Student: The target is an OB-fold nucleic acid binding domain-containing protein from unclassified Bdellovibrionales, or possibly one domain of it: MKASKLNVVTGILSPISWNTNNEVVEYSVYTDKDEDILLKGKNLDSNFRFFKNQKVKVSGNFLSSSSDLRVFQASRIEKSDDTV

The starting design is a 75-residue minibinder: SIEEYLELEADKLLAFLRKKARKLSKSSRKIIREFLNFIIESGLSREEKIAILKELEKFIDEIEKEEEEEEEEAQ

Backbone model:
């Protein structure tokens, strides 16, 4: 029996920082509140690339952070459909 | 490749414009956000998207100026 509960964030999956080789090093979920929620998820880089610039639903947990952005540890990403 | 650099430019410009729009009023931010999402989902080429996004920067600058003038007049 599984009792764990995950948070969900919804928005556009967006690259927000790049290294000196112009590779994406940080992605965010850009919400309808104009917030960038920074994503972490070391096994999810291919999922981040696949869903880039699409509306997504990301399941996971918020992390404690001293940065200006809220940080979210992603466990699962799926396309968010708004249709019935 | 050239296509990779165009994609990179578009992605960086999108991130920049989202940050820039945060200074605007709530209603203006919603309009800009909805337009950006429309451009992202469009079938336009990356070059066309970049051109439109650069024009949007100018539009955001105009809105920002108008909102600053309204704030000063309300003093």
């Amino acid at each position: 029996m599984k009792a764990s509960k995950l948070n969900v964030v919804t928005g556009i999956l967006s690259p927000i920082s790049w290294n000196t080789n112009n590779e994406v090093v940080e992605y965010s979920v850009y919400t309808d509140k104009d917030e960038d929620i920074l994503l972490k998820g070391k096994n999810l880089d291919s999922n981040f690339r696949f869903f880039k610039n699409q509306k997504v639903k990301v399941s996971g947990n918020f992390l404690s952070s001293s940065s200006d952005l809220r940080v979210f540890q992603a466990s699962r990403i799926e396309k968010s459909d708004d249709t019935v | 490749s050239i296509e990779e650099y165009l994609e990179l430019e578009a992605d960086k410009l999108l991130a920049f414009l989202r940050k820039k729009a945060r200074k605007l009023s709530k209603s203006s931010r919603k309009i800009i956000r909805e337009f950006l999402n429309f451009i992202i989902e469009s079938g336009l080429s990356r070059e066309e998207k970049i051109a439109i996004l650069k024009e949007l920067e100018k539009f955001i600058d105009e809105i920002e100026k108008e909102e600053e003038e309204e704030e000063e007049e309300a003093q």

Where do they meet?

Tutor: Mostly on the target's strands and nearby loops. On binder helix 1, Glu7 and Asp11 form salt bridges with target Lys52, while Leu8, Lys12 and Ala15 gather around target Trp18. Further along, Arg18 reaches target Ser14 and Tyr30, and Arg22 reaches target Asp34 and Asp36. On helix 2, Arg29 and Arg33 pair with target Asp34, and Ile40 rests against target Asn53. All structures and binding outcomes here are computed, not measured.

Student: With that design as the current lead, what does R33K/I40W do?

Tutor: Computed binding drops sharply. Lys33 keeps arginine's salt bridge to target Asp34 and hydrogen bond to the Asp32 backbone, but no longer packs against Tyr30 or Asp32. Binder Trp40 meets target Asn53 as isoleucine does. The lost packing may matter, though this step cannot separate the changes.

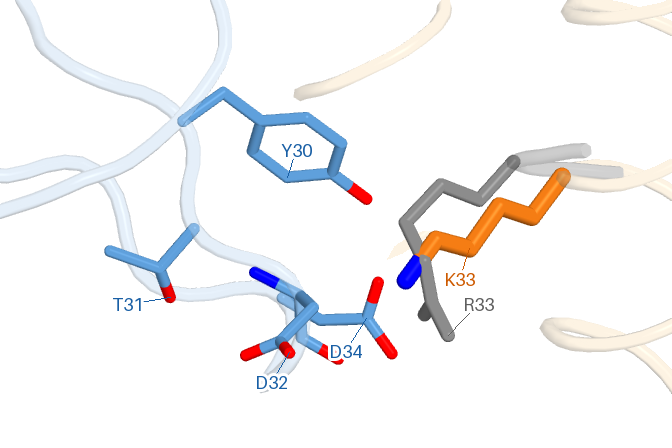
R33K near target Tyr30, Asp32 and Asp34, with the old side chain gray, the new one orange and target residues blue. These views use one predicted model apiece and draw its polar contacts as dashes; the text follows the consensus of the predictions, so the two can differ.

Student: What about A15G/I40K?

Tutor: It is predicted to destabilize the complex greatly, and the binder cannot be placed reliably. Glycine removes the methyl group lying against target Trp18 and tends to loosen helices, while lysine puts a charge where isoleucine meets target Asn53. Either could be responsible.

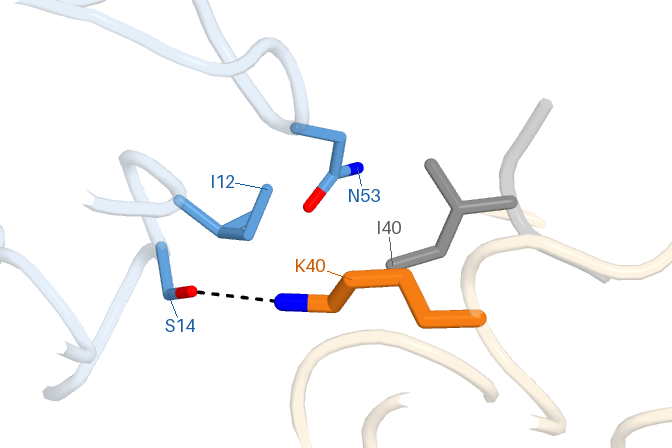
I40K beside target Ile12, Ser14 and Asn53.

Student: And R18K/I40F?

Tutor: That pair is computed to be very unfavorable. Binder Lys18 only grazes target Ser14, losing arginine's hydrogen bond there and its contact with Tyr30. Phe40 still lies against target Asn53. Positive charge alone apparently cannot preserve the contacts of position 18.

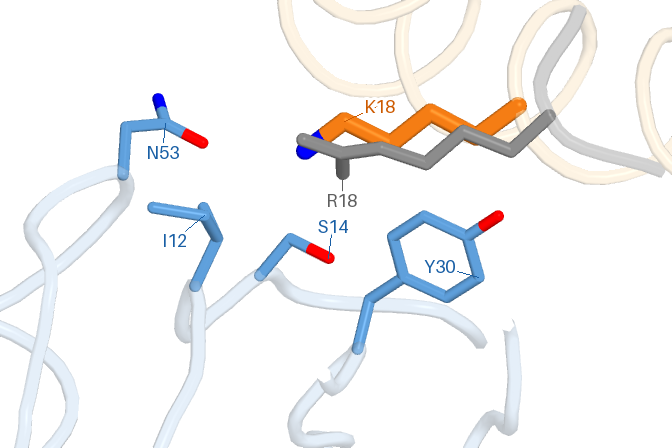
R18K with target Ser14 and Tyr30.

Student: How does R33E/I40L fare?

Tutor: Computed binding goes down. Glu33 touches target Tyr30 but gives up Asp32 and Asp34, while Leu40 retains target Asn53. An acid probably suits this acidic patch poorly, although other contacts also rearrange.

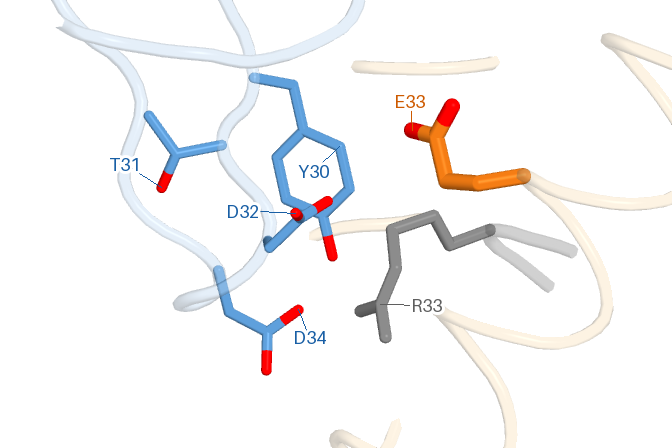
R33E near target Tyr30, Asp32 and Asp34.

Student: What happens with E7I/R33K?

Tutor: The complex is predicted to be much less stable. Uncharged Ile7 cannot form glutamate's salt bridge with target Lys52, while Lys33 still engages target Asp32 and Asp34 but leaves Tyr30. Binder Arg18 also loses its hydrogen bond to target Ser14, so several losses may contribute.

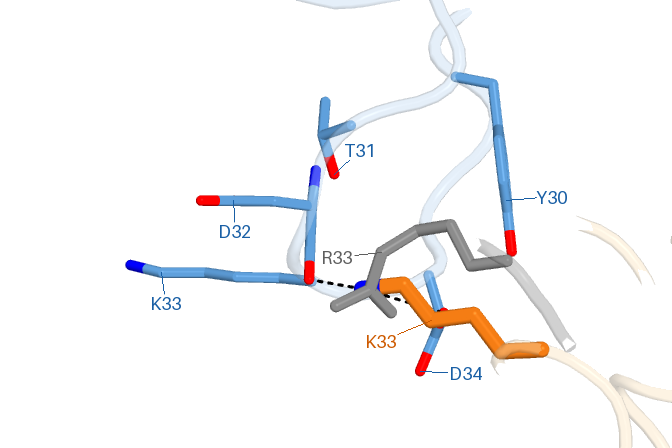
R33K alongside target Tyr30, Asp32 and Asp34.

Student: What does N37S do alone?

Tutor: It lowers computed binding. Binder Asn37 only brushes target Ile12, and the shorter serine makes no lasting contact. Binder Arg22 also loses its hydrogen bond to the target's Asp34 backbone, but these small differences do not clearly explain the result.

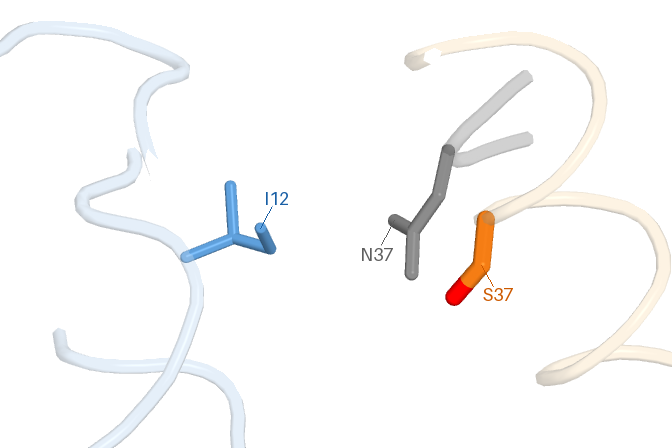
N37S next to target Ile12.

Student: And D11N/R18S?

Tutor: It is computed to be strongly unfavorable, with no dependable binding arrangement. In the current lead, Asp11 touches target Pro15, pairs with Lys52 and hydrogen-bonds to Asn53. Asparagine removes its charge, and serine shortens the reach toward target Ser14 and Tyr30. Both plausibly hurt.

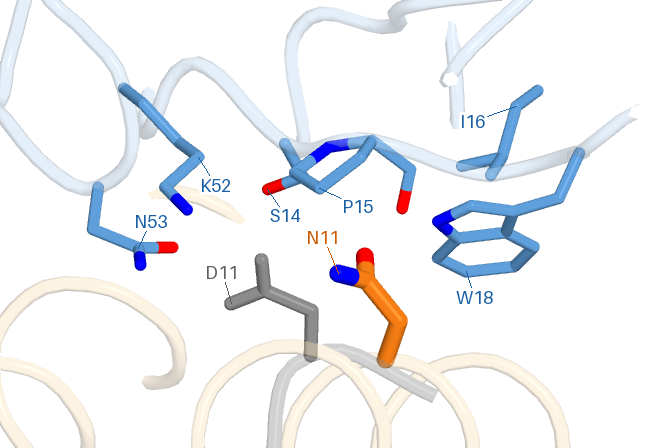
D11N, laid onto the earlier design's pose, near target Pro15, Lys52 and Asn53.

Student: What about D11E/R33W?

Tutor: Computed binding falls steeply, and again the binder's placement is uncertain. Glutamate keeps the charge at position 11 but may be too long for that spot. Tryptophan cannot replace arginine's salt bridge with target Asp34. Their separate effects are unknown.

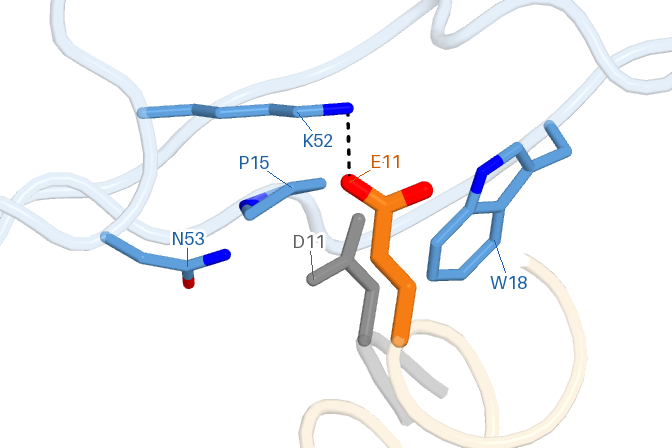
D11E among target Pro15, Trp18, Lys52 and Asn53.

Student: How does I63A/E66I compare?

Tutor: Predicted binding is essentially unchanged, and the current lead stays. Both positions are on binder helix 3, without sustained target contact before or after, which probably explains the indifference.

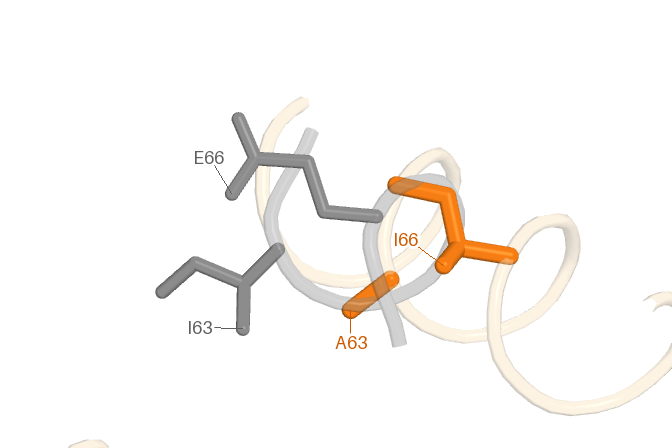
I63A/E66I, with no target residue close enough to draw.

Student: What does R22S do?

Tutor: It is predicted to destabilize the complex. Binder Arg22 forms a salt bridge with target Asp36 and a hydrogen bond to the Asp34 backbone, and serine makes neither. Reaching this acidic stretch seems to take a long, positive side chain.

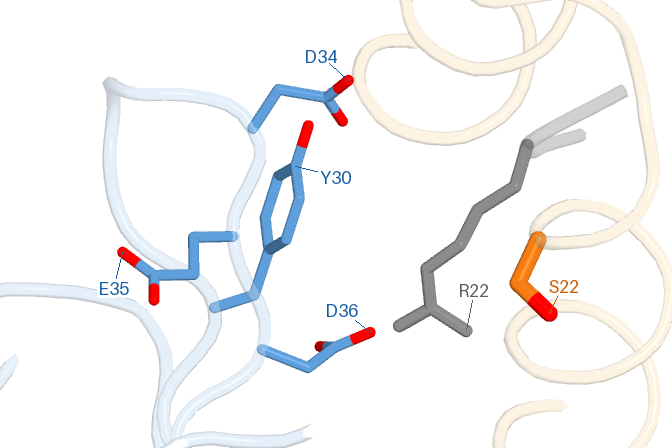
R22S near target Asp34 and Asp36.

Student: And R18Q/R22H?

Tutor: Computed binding goes far down. The binder shifts, leaving its Gln18 just skimming target Ser14, Pro15 and Asn53, and its His22 scarcely reaching target Asp36. Both positions lose their hydrogen bonds, and position 22 loses its salt bridge. This step alone cannot apportion the damage.

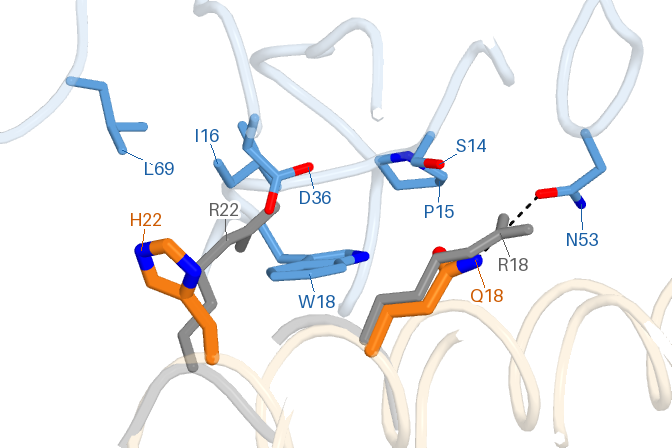
R18Q/R22H, with the old binder laid onto the new pose, near target Ser14, Pro15, Asp36 and Asn53.

Student: What about R18M?

Tutor: That change is computed to be unfavorable. Methionine preserves the packing against target Tyr30 but not the hydrogen bond to Ser14. Binder Ile40 and Glu41 gain contact with target Ile12, yet that apparently does not make up for the missing polar group.

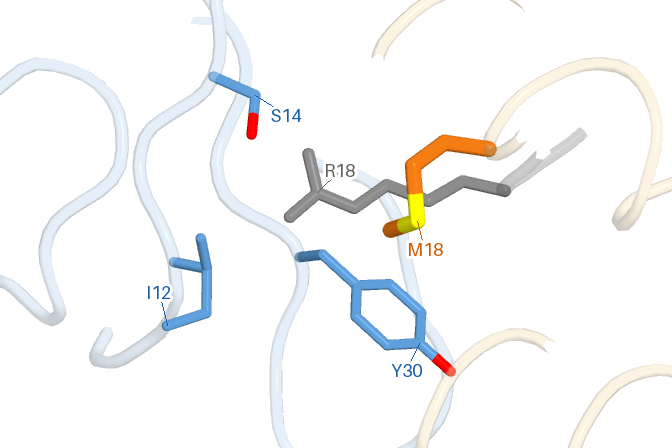
R18M with target Ile12, Ser14 and Tyr30.

Student: How does R33K fare by itself?

Tutor: It is predicted to destabilize the complex severely. Lys33 touches target Tyr30 and Asp34, but here lacks the salt bridge and the hydrogen bond to the Asp32 backbone. Arginine's broad, flat tip may combine packing and polar bonding better than lysine does in any of these variants. This change could account for the drop in both earlier pairs containing it.

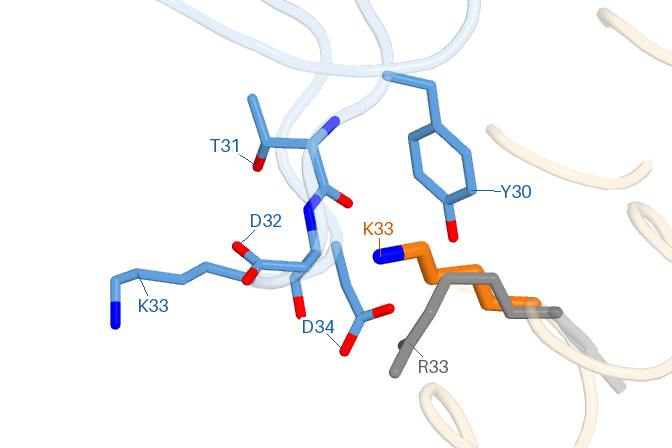
R33K beside target Tyr30, Asp32 and Asp34.

Student: And L8R/R33I?

Tutor: Computed binding suffers a large fall. Arg8 lies against target Trp18 and Asn22 just as leucine does, whereas Ile33 keeps only target Tyr30. That makes the lost polar bonds at position 33 the likelier cause, without clearing L8R.

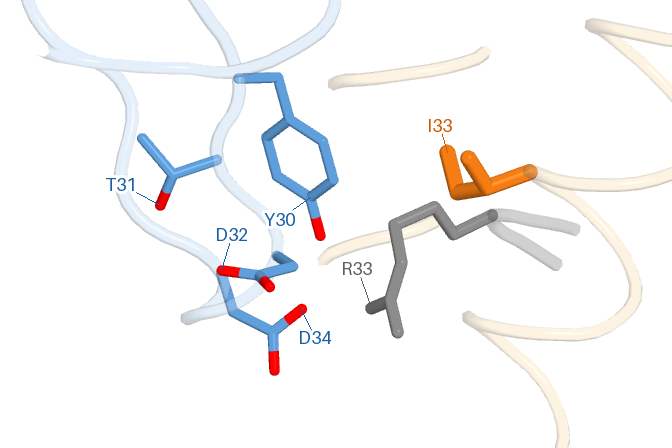
R33I near target Tyr30, Asp32 and Asp34.

Student: What happens with E7L?

Tutor: It is computed to be highly unfavorable. The salt bridge to target Lys52 gives way to a glancing touch, with no other contact changes. Leucine here and isoleucine earlier both suggest that this position needs its negative charge.

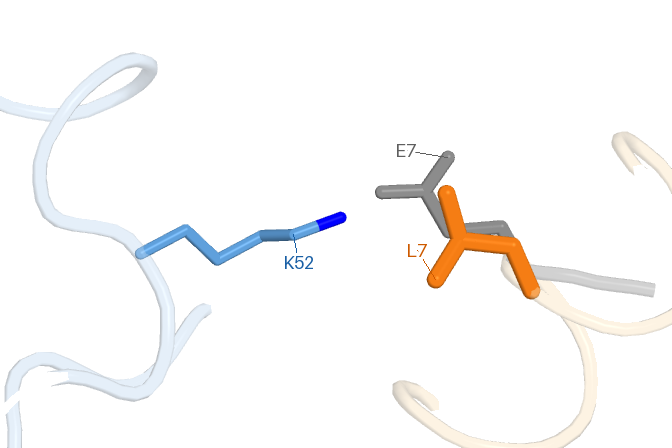
E7L next to target Lys52.

Student: What about R18Q alone?

Tutor: Computed binding goes up, and this becomes the current lead. Gln18 keeps the hydrogen bond to target Ser14 but releases Tyr30, and binder Asn37 now settles against target Tyr30 and Ile12. Binder Arg33 leaves target Asp32 and Asp34 to pair with Asp36, while binder Arg22 loses its backbone hydrogen bond. A smaller polar residue may let helix 2 fit more closely. The contrast with R18Q/R22H suggests that this benefit depends on keeping Arg22.

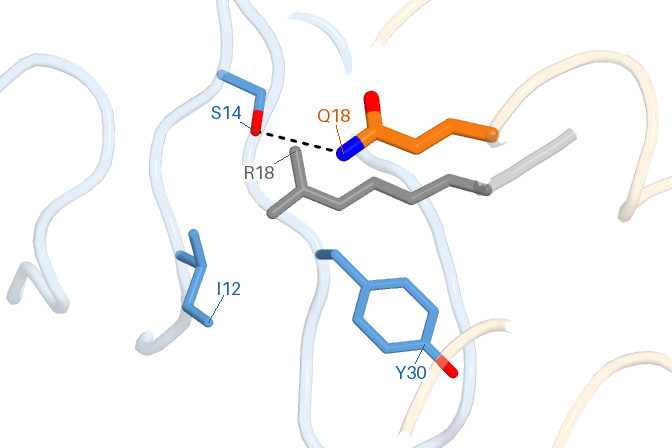
R18Q with target Ile12, Ser14 and Tyr30.

Student: With R18Q carried forward, what does R33E/E41D do?

Tutor: It is predicted to destabilize the complex greatly, leaving no trustworthy pose. Glu33 puts a negative charge where arginine pairs with target Asp36, and Asp41 shortens a side chain that now touches target Ile12. Repulsion and lost packing are both plausible.

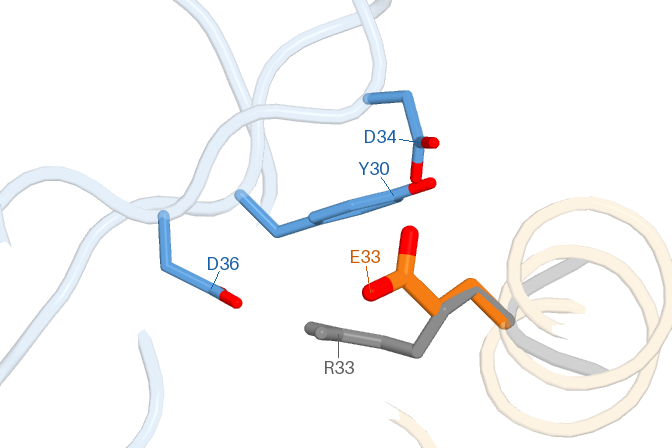
R33E, laid onto the earlier design's pose, near target Tyr30, Asp34 and Asp36.

Student: And A15Q?

Tutor: Computed binding plunges, and no convincing placement emerges. Binder Ala15 sits against target Trp18, where glutamine probably lacks room. Alanine may be just the size for this spot, although the earlier glycine came with another change.

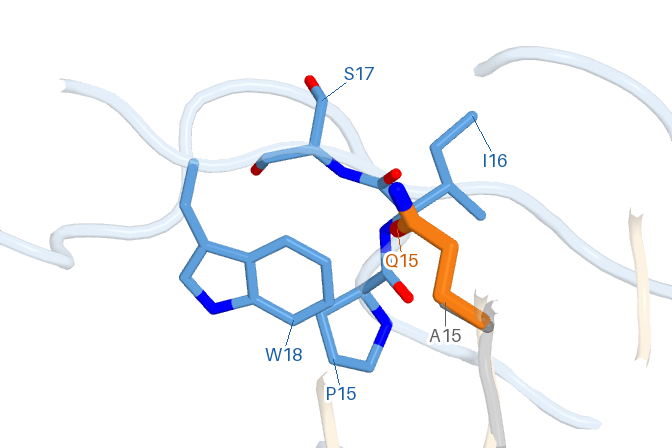
A15Q, laid onto the earlier design's pose, beside target Pro15 and Trp18.

Student: How does E41L/E73A fare?

Tutor: It is predicted to stabilize the complex, so both changes join the current lead. Leu41 contacts target Ile12 as glutamate does, but offers that hydrophobic side chain a nonpolar partner. Position 73, on helix 3, has no persistent target contact either way. Leucine is the likelier contributor, but no variant isolates it.

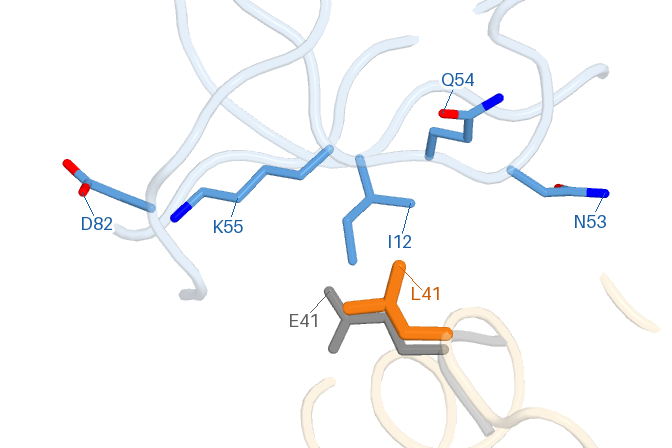
E41L near target Ile12, Asn53, Gln54 and Lys55.

Student: Which design comes out best overall?

Tutor: The one carrying R18Q/E41L/E73A, which has a confidently modelled interface and better predicted binding than the start: SIEEYLELEADKLLAFLQKKARKLSKSSRKIIREFLNFIILSGLSREEKIAILKELEKFIDEIEKEEEEEEEAAQ

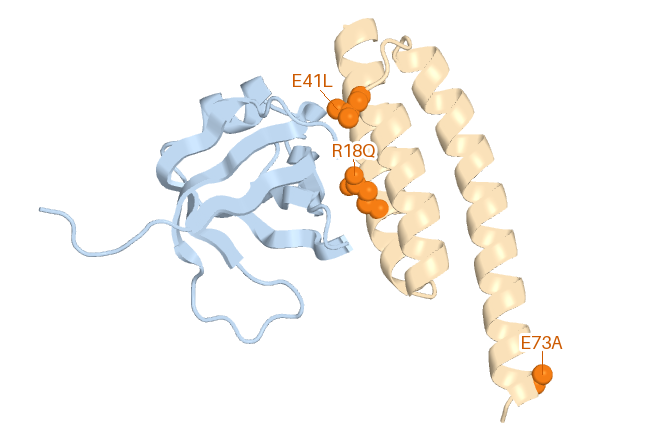
The final complex, with the target pale blue, the binder pale orange and side chains that differ from the start as orange spheres.

Student: So what does this target want from a binder?

Tutor: On helix 1, the predictions favor acidic Glu7 and Asp11 facing target Lys52, and a small Ala15 against target Trp18, alongside Leu8 and Lys12. At binder position 18 they favor a hydrogen bond to target Ser14, with glutamine doing best. Binder Arg22 and Arg33 suit the acidic patch around target Asp36, and Arg29, never varied, pairs with target Asp34. Binder Asn37, with hydrophobic Ile40 and Leu41, covers target Ile12, though the evidence at positions 8, 11, 40 and 41 comes only from paired changes.

The predictions argue against a hydrophobic residue at binder position 7, extra bulk at 15, methionine at 18, serine at 22 or 37, and replacing Arg33, even with lysine.